# Antibody Fv variants against a Sphingomonas LprI-like protein

The binder covers a mostly helical surface of the target, where a patch of nonpolar side chains lies among basic and acidic ones. The target is a lysozyme inhibitor LprI-like N-terminal domain-containing protein from Sphingomonas, and the binder is an antibody Fv. All structures and binding outcomes here are computed, and none come from measurement.

Target sequence: MLMAALAAATPTTRPSPTPGPQTQRALAEYKVADTAMVSQWRITNAFMKGKDAQDHRRSHFAFADALLTSQRAWIAYRDAACRVEGGVHAGDVRQALIVAQCKTALTNARRLQLKGLMASE

Starting Fv: VH: EVQLVQSGAEVKKPGSSVKVSCKASGGIFSGLVISWVRQAPGQGLEWMGGIDLVLDAINYAQKFQGRVTITADESTSTAYMELSSLRSEDTAVYYCARELLGFYQDEPSWGQGTLVTVSS VL: NFMLTQPHSVSESPGKTVTISCTRSSGSIYSSFVYWYQQRPGSAPTTVIYRNSDRPSGVPDRFSGSIDSSSNSASLTISGLKTEDEADYYCQSSDPPKGLLVFGGGTKLTVL

Predicted starting complex, target first:
């Protein structure tokens, strides 16, 4: 309730000041983490499609479909969770920094989770 | 900014198929989520399906399952929507749009629309 | 799936404020972002609000978006109405885990 009200009260989209150097570094670090996670996603997705092709059990489990659903849910979670953390600093120059750092941490953790799905054979 | 340019208007007979193109420029194509939305004359917007090029996933609205095929060609930065077994009620303007799903925090943008007229 | 319900039409005088509602039938309005599109006759839709309350560049700040959990709805508010605001307005949300989109039925705004 309050989290969505805080999101709804975000300032208008007037041009923002150029981010400071610390924020620029955090945004760049997030982009690196995201790229690495997407690379791992593609590997893990292919692995799960392979599991589907080799699954001859009478009750086939759609591994790739389940993985896709989980990834989409995780993306929504990441954005919502980091909106909460950034919302504590709404109107503060640090809001963008906090959001970027939050997303980086969650994205690195997700990359490792995705990698781990291939090892649990 | 990503710009979406669609193919030109088409006139089709019932029972045939149409394939509408949506060329993207000004961004990284493999990072896009493209949605297809149609609008019959005097009616509202109706989602048909979409392709997520980041996650390599395609989803269709249940109403169009089995008649619509969405594809993409990275070498030309173009997405396609093919609708088969056309009927007169498929007469509509067909739009492609990006980032309507909300995953990637980009501004949505729309193609100009493609009129498809299905008549005898 | 869920539905998004909008009033069929709204009208208001120039200079006044109008609010267009968008009510979600099941699941929380907070579970995904709400988008608002403006469509003038004969034109493609354009985005006036994304991610509940953000405005694209070029959209005047008299357009604002909000969501309300108690009514499970989103609202587009247009203040300082101008005749150029006369258009159809659509809300849109999604079910991101399933990769599905849902549009509201649209609202015709008349500026009298």

HC and LC mark the binder's heavy and light chains, each numbered sequentially rather than by an antibody scheme. Each variant is compared with its parent, the best design up to that point.

## 1. LC P97I

LC P97I is likely an improvement. The proline, in CDR-L3, only grazes target T69, R72 and A73, whereas isoleucine settles against R72 and A73 as the pose shifts. A larger, branched hydrocarbon plausibly fits better over the alanine and the aliphatic stem of the arginine. The swap is carried forward.

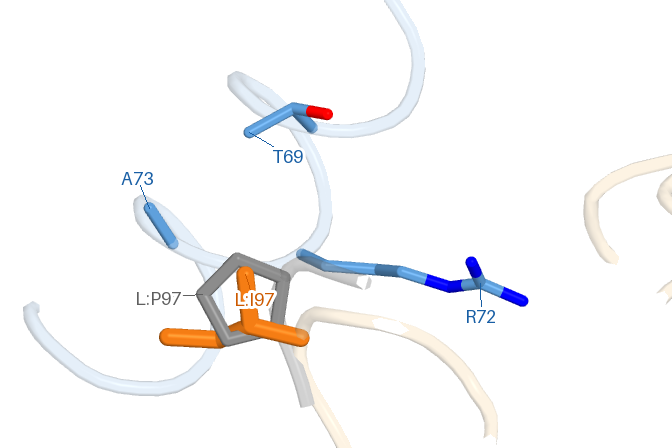
LC P97I beside target T69, R72 and A73, with the old side chain in gray, the new one in orange and target residues in blue. Throughout, dashed lines are the polar contacts of just the one model drawn; the text follows the consensus of the predictions, so the two can differ.

## 2. HC N59Q

The variant carrying HC N59Q matches the parent in predicted binding. Either amide at this CDR-H2 position hydrogen-bonds to target R72. The pose moves but the bond survives, so the extra methylene seems to be tolerated without adding anything. The parent keeps asparagine.

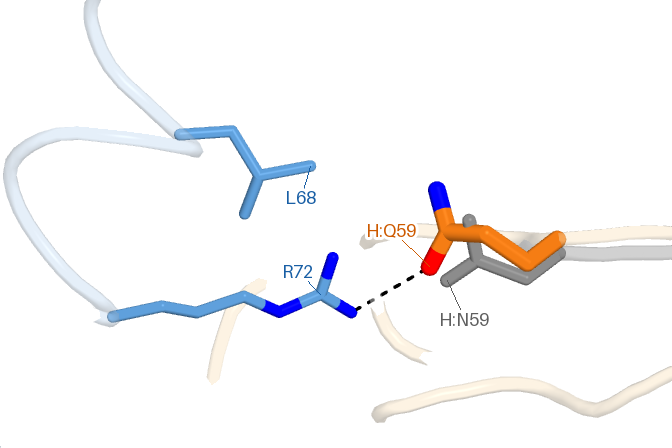
HC N59Q with target L68 and R72.

## 3. LC D54G

Given LC D54G, binding is expected to stay about the same. Neither aspartate nor glycine at this CDR-L2 position makes a lasting contact with the target, which may be why removing the charge matters little despite a shift in pose. The swap is not kept.

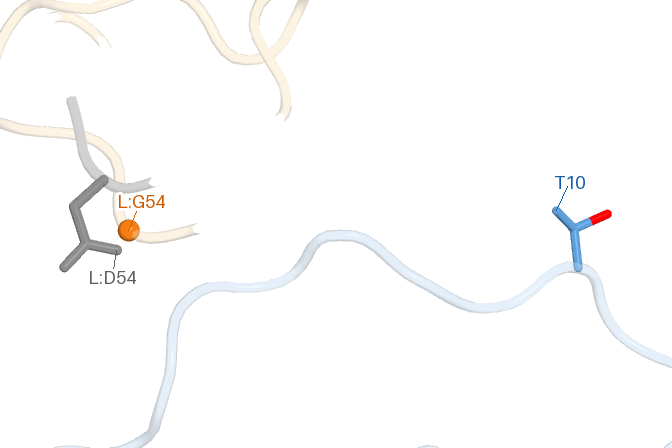
LC D54G with target T10.

## 4. HC Q105D

HC Q105D is predicted to help binding. In the parent, this CDR-H3 glutamine just brushes target D79. Aspartate instead forms a salt bridge with target K103, and the pose adjusts at the cost of a backbone hydrogen bond between HC L53 and target R42. The new charge pair appears to outweigh that loss, and this variant becomes the parent.

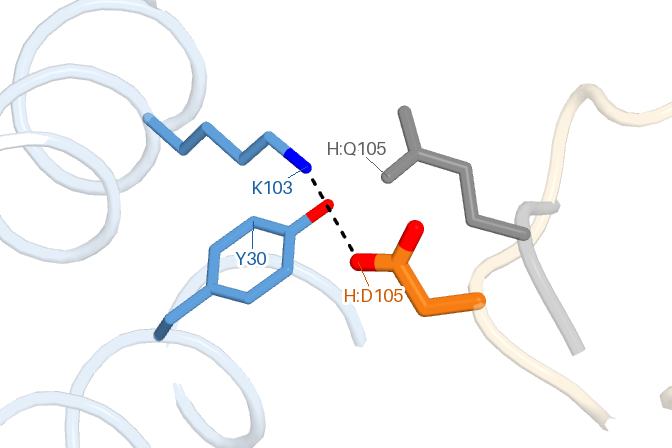
HC Q105D with target Y30 and K103, the old binder overlaid on the new pose.

## 5. HC L55V

If HC L55V were made, binding would be severely compromised, according to the prediction. The CDR-H2 leucine rests against target W41 and L68 and makes a backbone hydrogen bond to W41. With valine, the Fv cannot be placed reliably on the target, so there are no new contacts to read. Valine is shorter and branches closer to the backbone, and it may fail to reach into this nonpolar patch. Leucine stays.

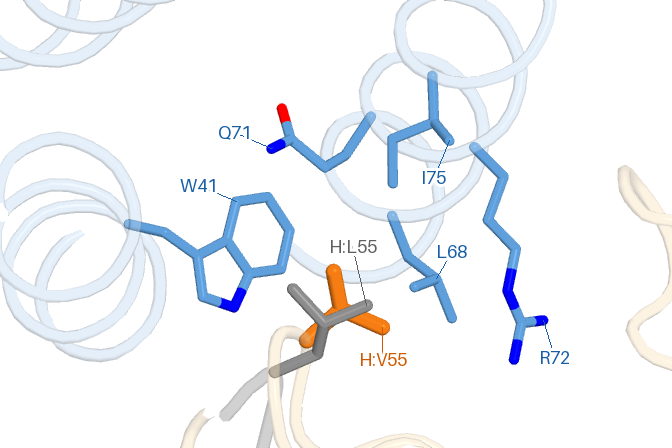
HC L55V among target W41, L68, Q71, R72 and I75.

## 6. LC I97Q

The LC I97Q variant is modelled to bind the target worse. Isoleucine lies against both target R72 and A73, while glutamine keeps only A73. The pose also shifts, and HC L55 loses its backbone hydrogen bond to target W41. Together with the proline comparison, this suggests that the position suits a nonpolar side chain with some reach. Isoleucine is retained.

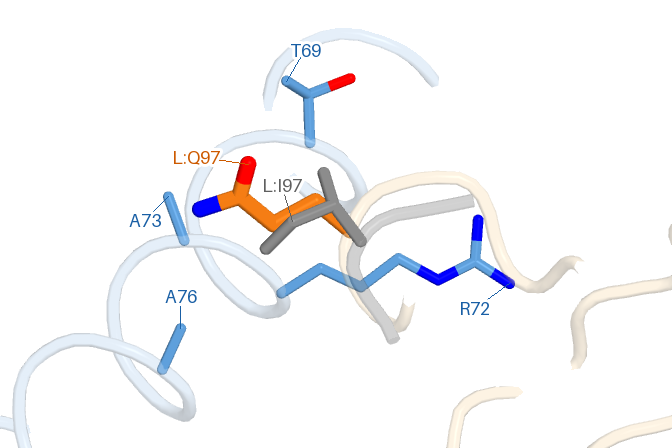
LC I97Q with target T69, R72, A73 and A76.

## 7. HC L55F/F103L

HC L55F/F103L is likely a large setback. Phenylalanine at HC 55 still contacts target W41, but gives up the backbone hydrogen bond to it and trades target L68 for Q71 and I75. In CDR-H3, leucine at HC 103 keeps the packing against target R72 and I75 but loses a backbone hydrogen bond to target R78.

In the shifted pose, HC Y104 gains contact with target I75 and LC I97 gains a backbone hydrogen bond to target R72, apparently without making up the difference. Both swaps preserve hydrophobicity, so shape may be what matters, though neither can be blamed alone. Both are dropped.

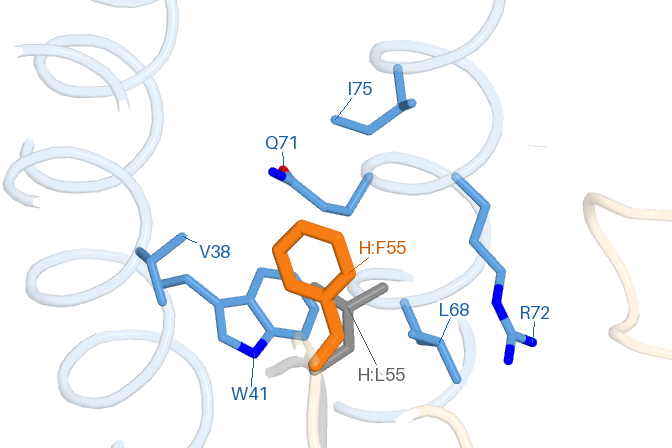
HC L55F, one swap of the pair, with target V38, W41, L68, Q71, R72 and I75.

## 8. LC R51Y

The Fv carrying LC R51Y falls far short of the parent in predicted binding. The CDR-L2 arginine sits near target K103, a pairing of like charges that looks unfavorable, yet tyrosine leaves the Fv with no dependable binding pose. The contacts do not explain this. The arginine might support the neighboring binder loops, and it stays in the parent.

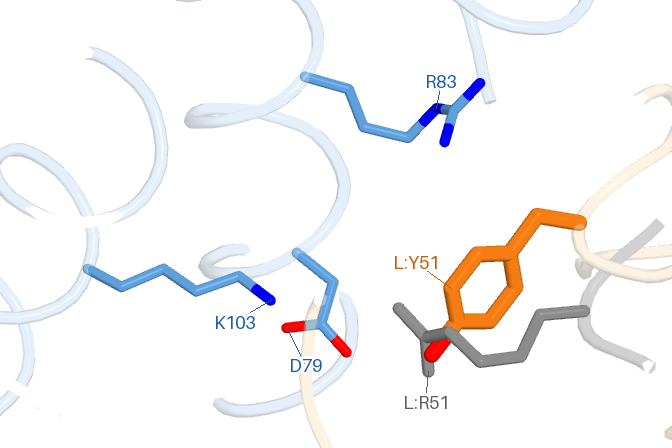
LC R51Y with target D79, R83 and K103.

## 9. LC P96R

With LC P96R, the expectation is improved binding. The CDR-L3 proline makes only glancing contact with target R72. Arginine lies along target A76 and forms a salt bridge with target D79. The gain could come from these contacts, from freeing the loop of a proline's backbone constraint, or from both. The swap is carried forward.

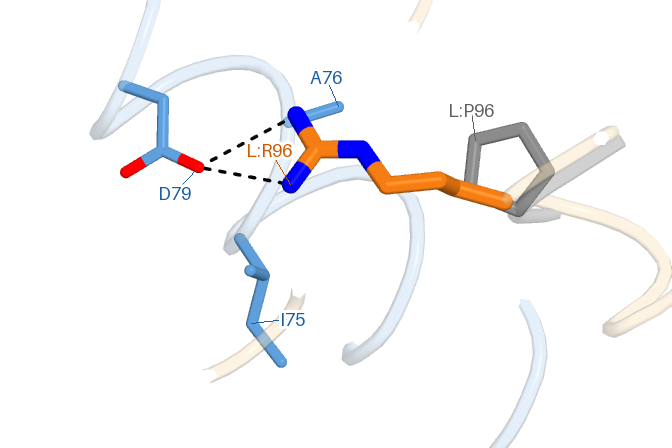
LC P96R with target I75, A76 and D79.

## 10. HC V54E

HC V54E hurts predicted binding badly. The CDR-H2 valine makes a nonpolar contact with target V38. Glutamate keeps that contact in a shifted pose, but brings its carboxylate close to target D34. Repulsion between the acids, along with the cost of partly burying a charge, is a reasonable explanation. The parent keeps valine.

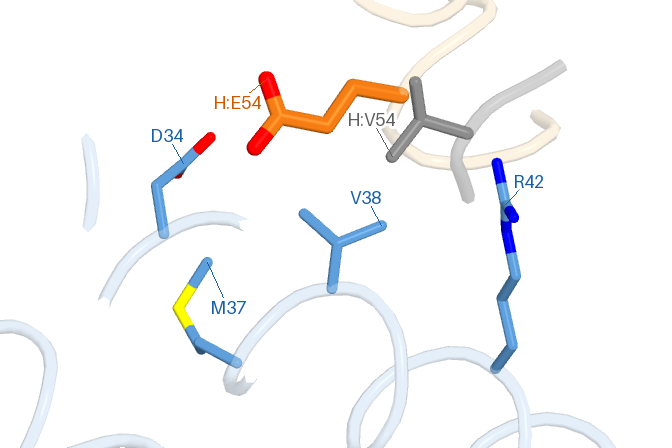
HC V54E with target D34, M37, V38 and R42.

## 11. HC G31N/LC G99P

If HC G31N/LC G99P were made, binding would be expected to improve. In CDR-H1, glycine has no persistent target contact, while asparagine hydrogen-bonds to target R42. In CDR-L3, proline turns glycine's faint touch on target R72 into a packing contact. The pose shifts, and HC L55 loses contact with target Q71.

Each swap adds a side chain that engages a target arginine, and each may also stiffen its loop. Their contributions cannot be separated, and both pass into the parent.

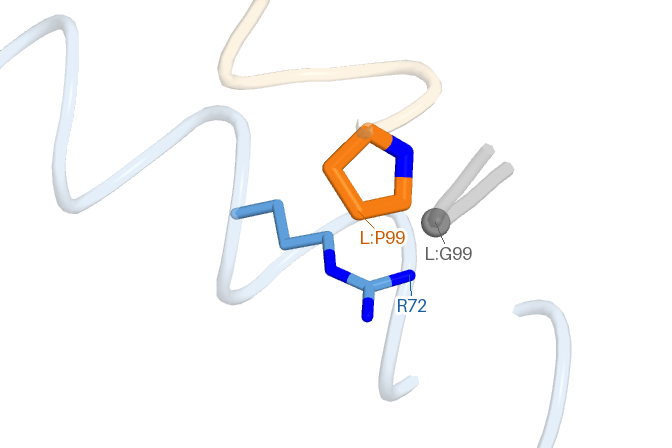
LC G99P, one swap of the pair, with target R72.

## 12. LC Y30G

The LC Y30G variant comes out as a weaker binder in the prediction. The CDR-L1 tyrosine leans on target R83, and glycine leaves no stable contact there. HC F103 and LC I97 both pick up packing against target R72 as the pose moves, but this seems not to compensate. Aromatic rings often pair well with arginine, which may be the tyrosine's value here. It is retained.

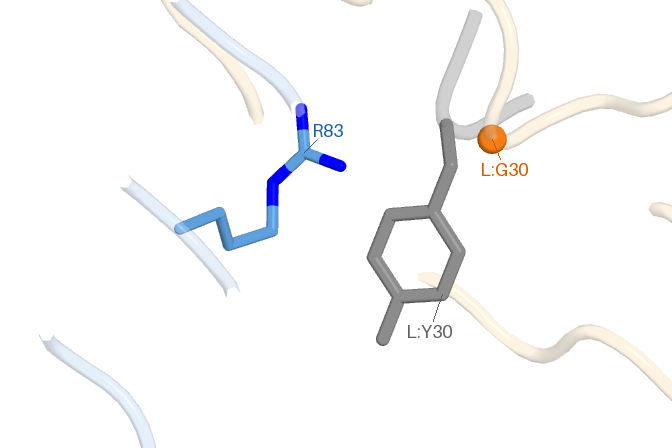
LC Y30G with target R83.

## 13. LC R51Y/R96D

LC R51Y/R96D is likely a major setback. The parent has LC R51 near target K103 and LC R96 paired with target D79, while the variant yields no trustworthy pose. Aspartate at LC 96 could be repelled by target D79, but LC R51Y alone is already very damaging in variant 8, so this result says little about the aspartate. Neither swap is kept.

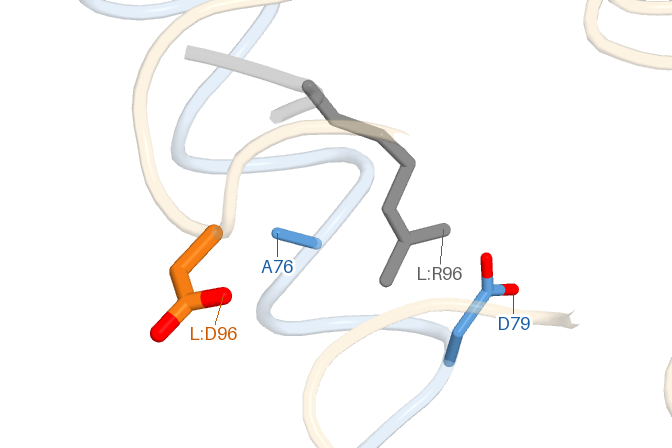
LC R96D with target A76 and D79, the variant overlaid on the parent's pose.

## 14. LC R96I

The variant carrying LC R96I is about level with the parent in computed binding. The salt bridge to target D79 disappears, the pose shifts, and isoleucine only skims target R72. The bridge therefore looks dispensable in this parent, and the gain in variant 9 may owe more to removing proline than to adding a charge. The parent keeps arginine.

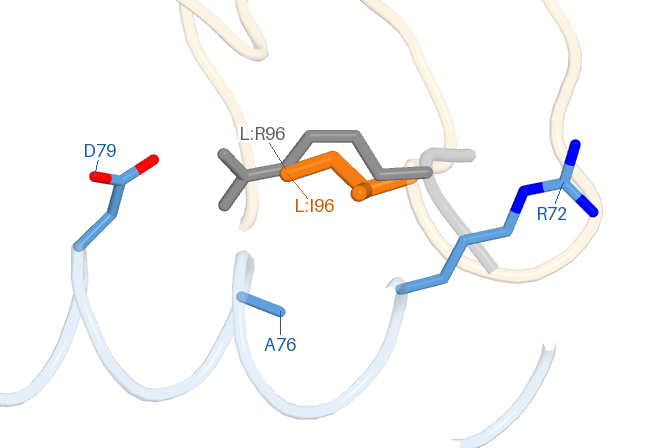
LC R96I with target R72, A76 and D79.

## The best design

Variant 11 is the best of the series, with predicted binding far better than that of the starting Fv and a confidently modelled interface. It carries HC G31N/Q105D and LC P96R/P97I/G99P.

Final Fv: VH: EVQLVQSGAEVKKPGSSVKVSCKASGGIFSNLVISWVRQAPGQGLEWMGGIDLVLDAINYAQKFQGRVTITADESTSTAYMELSSLRSEDTAVYYCARELLGFYDDEPSWGQGTLVTVSS VL: NFMLTQPHSVSESPGKTVTISCTRSSGSIYSSFVYWYQQRPGSAPTTVIYRNSDRPSGVPDRFSGSIDSSSNSASLTISGLKTEDEADYYCQSSDRIKPLLVFGGGTKLTVL

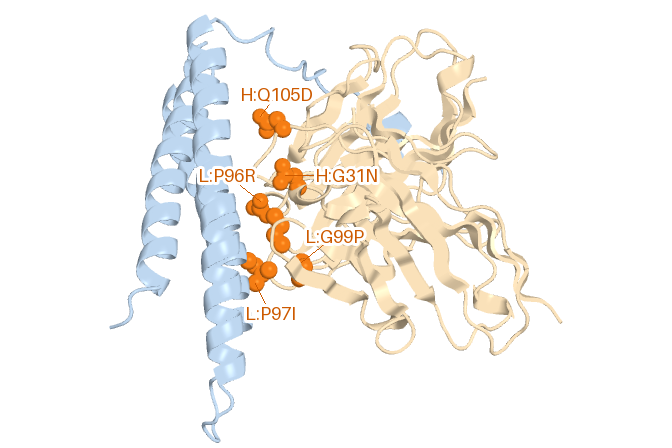
The whole final complex, with the target in pale blue, the binder in pale orange and the side chains that differ from the start as orange spheres.

## What this target wants from a binder

The predictions favor a nonpolar CDR-H2 tip, with valine at HC 54 against target V38 and leucine at HC 55 against target W41 and L68. HC A57 and F103 extend that cover over target L68 and I75. Around it, polar groups meet the target's basic residues: HC N31 and backbone hydrogen bonds from HC S30 and L53 engage target R42, HC D56 pairs with target K49, and either amide at HC 59 serves target R72. Aspartate is preferred to glutamine at HC 105, although its bridge to target K103 is not among the final model's contacts.

On the light chain, the predictions favor tyrosine at LC 30 against target R83, isoleucine at LC 97 against target A73, and arginine at LC 51 despite the nearby like charge. Proline at LC 99, against target R72, is favored in combination with HC N31. Arginine and isoleucine do about equally well at LC 96.

The swaps to avoid, by these predictions, are an acid at HC 54 near target D34, the shorter valine at HC 55, the paired HC L55F/F103L, glycine at LC 30, tyrosine at LC 51, and glutamine or proline at LC 97.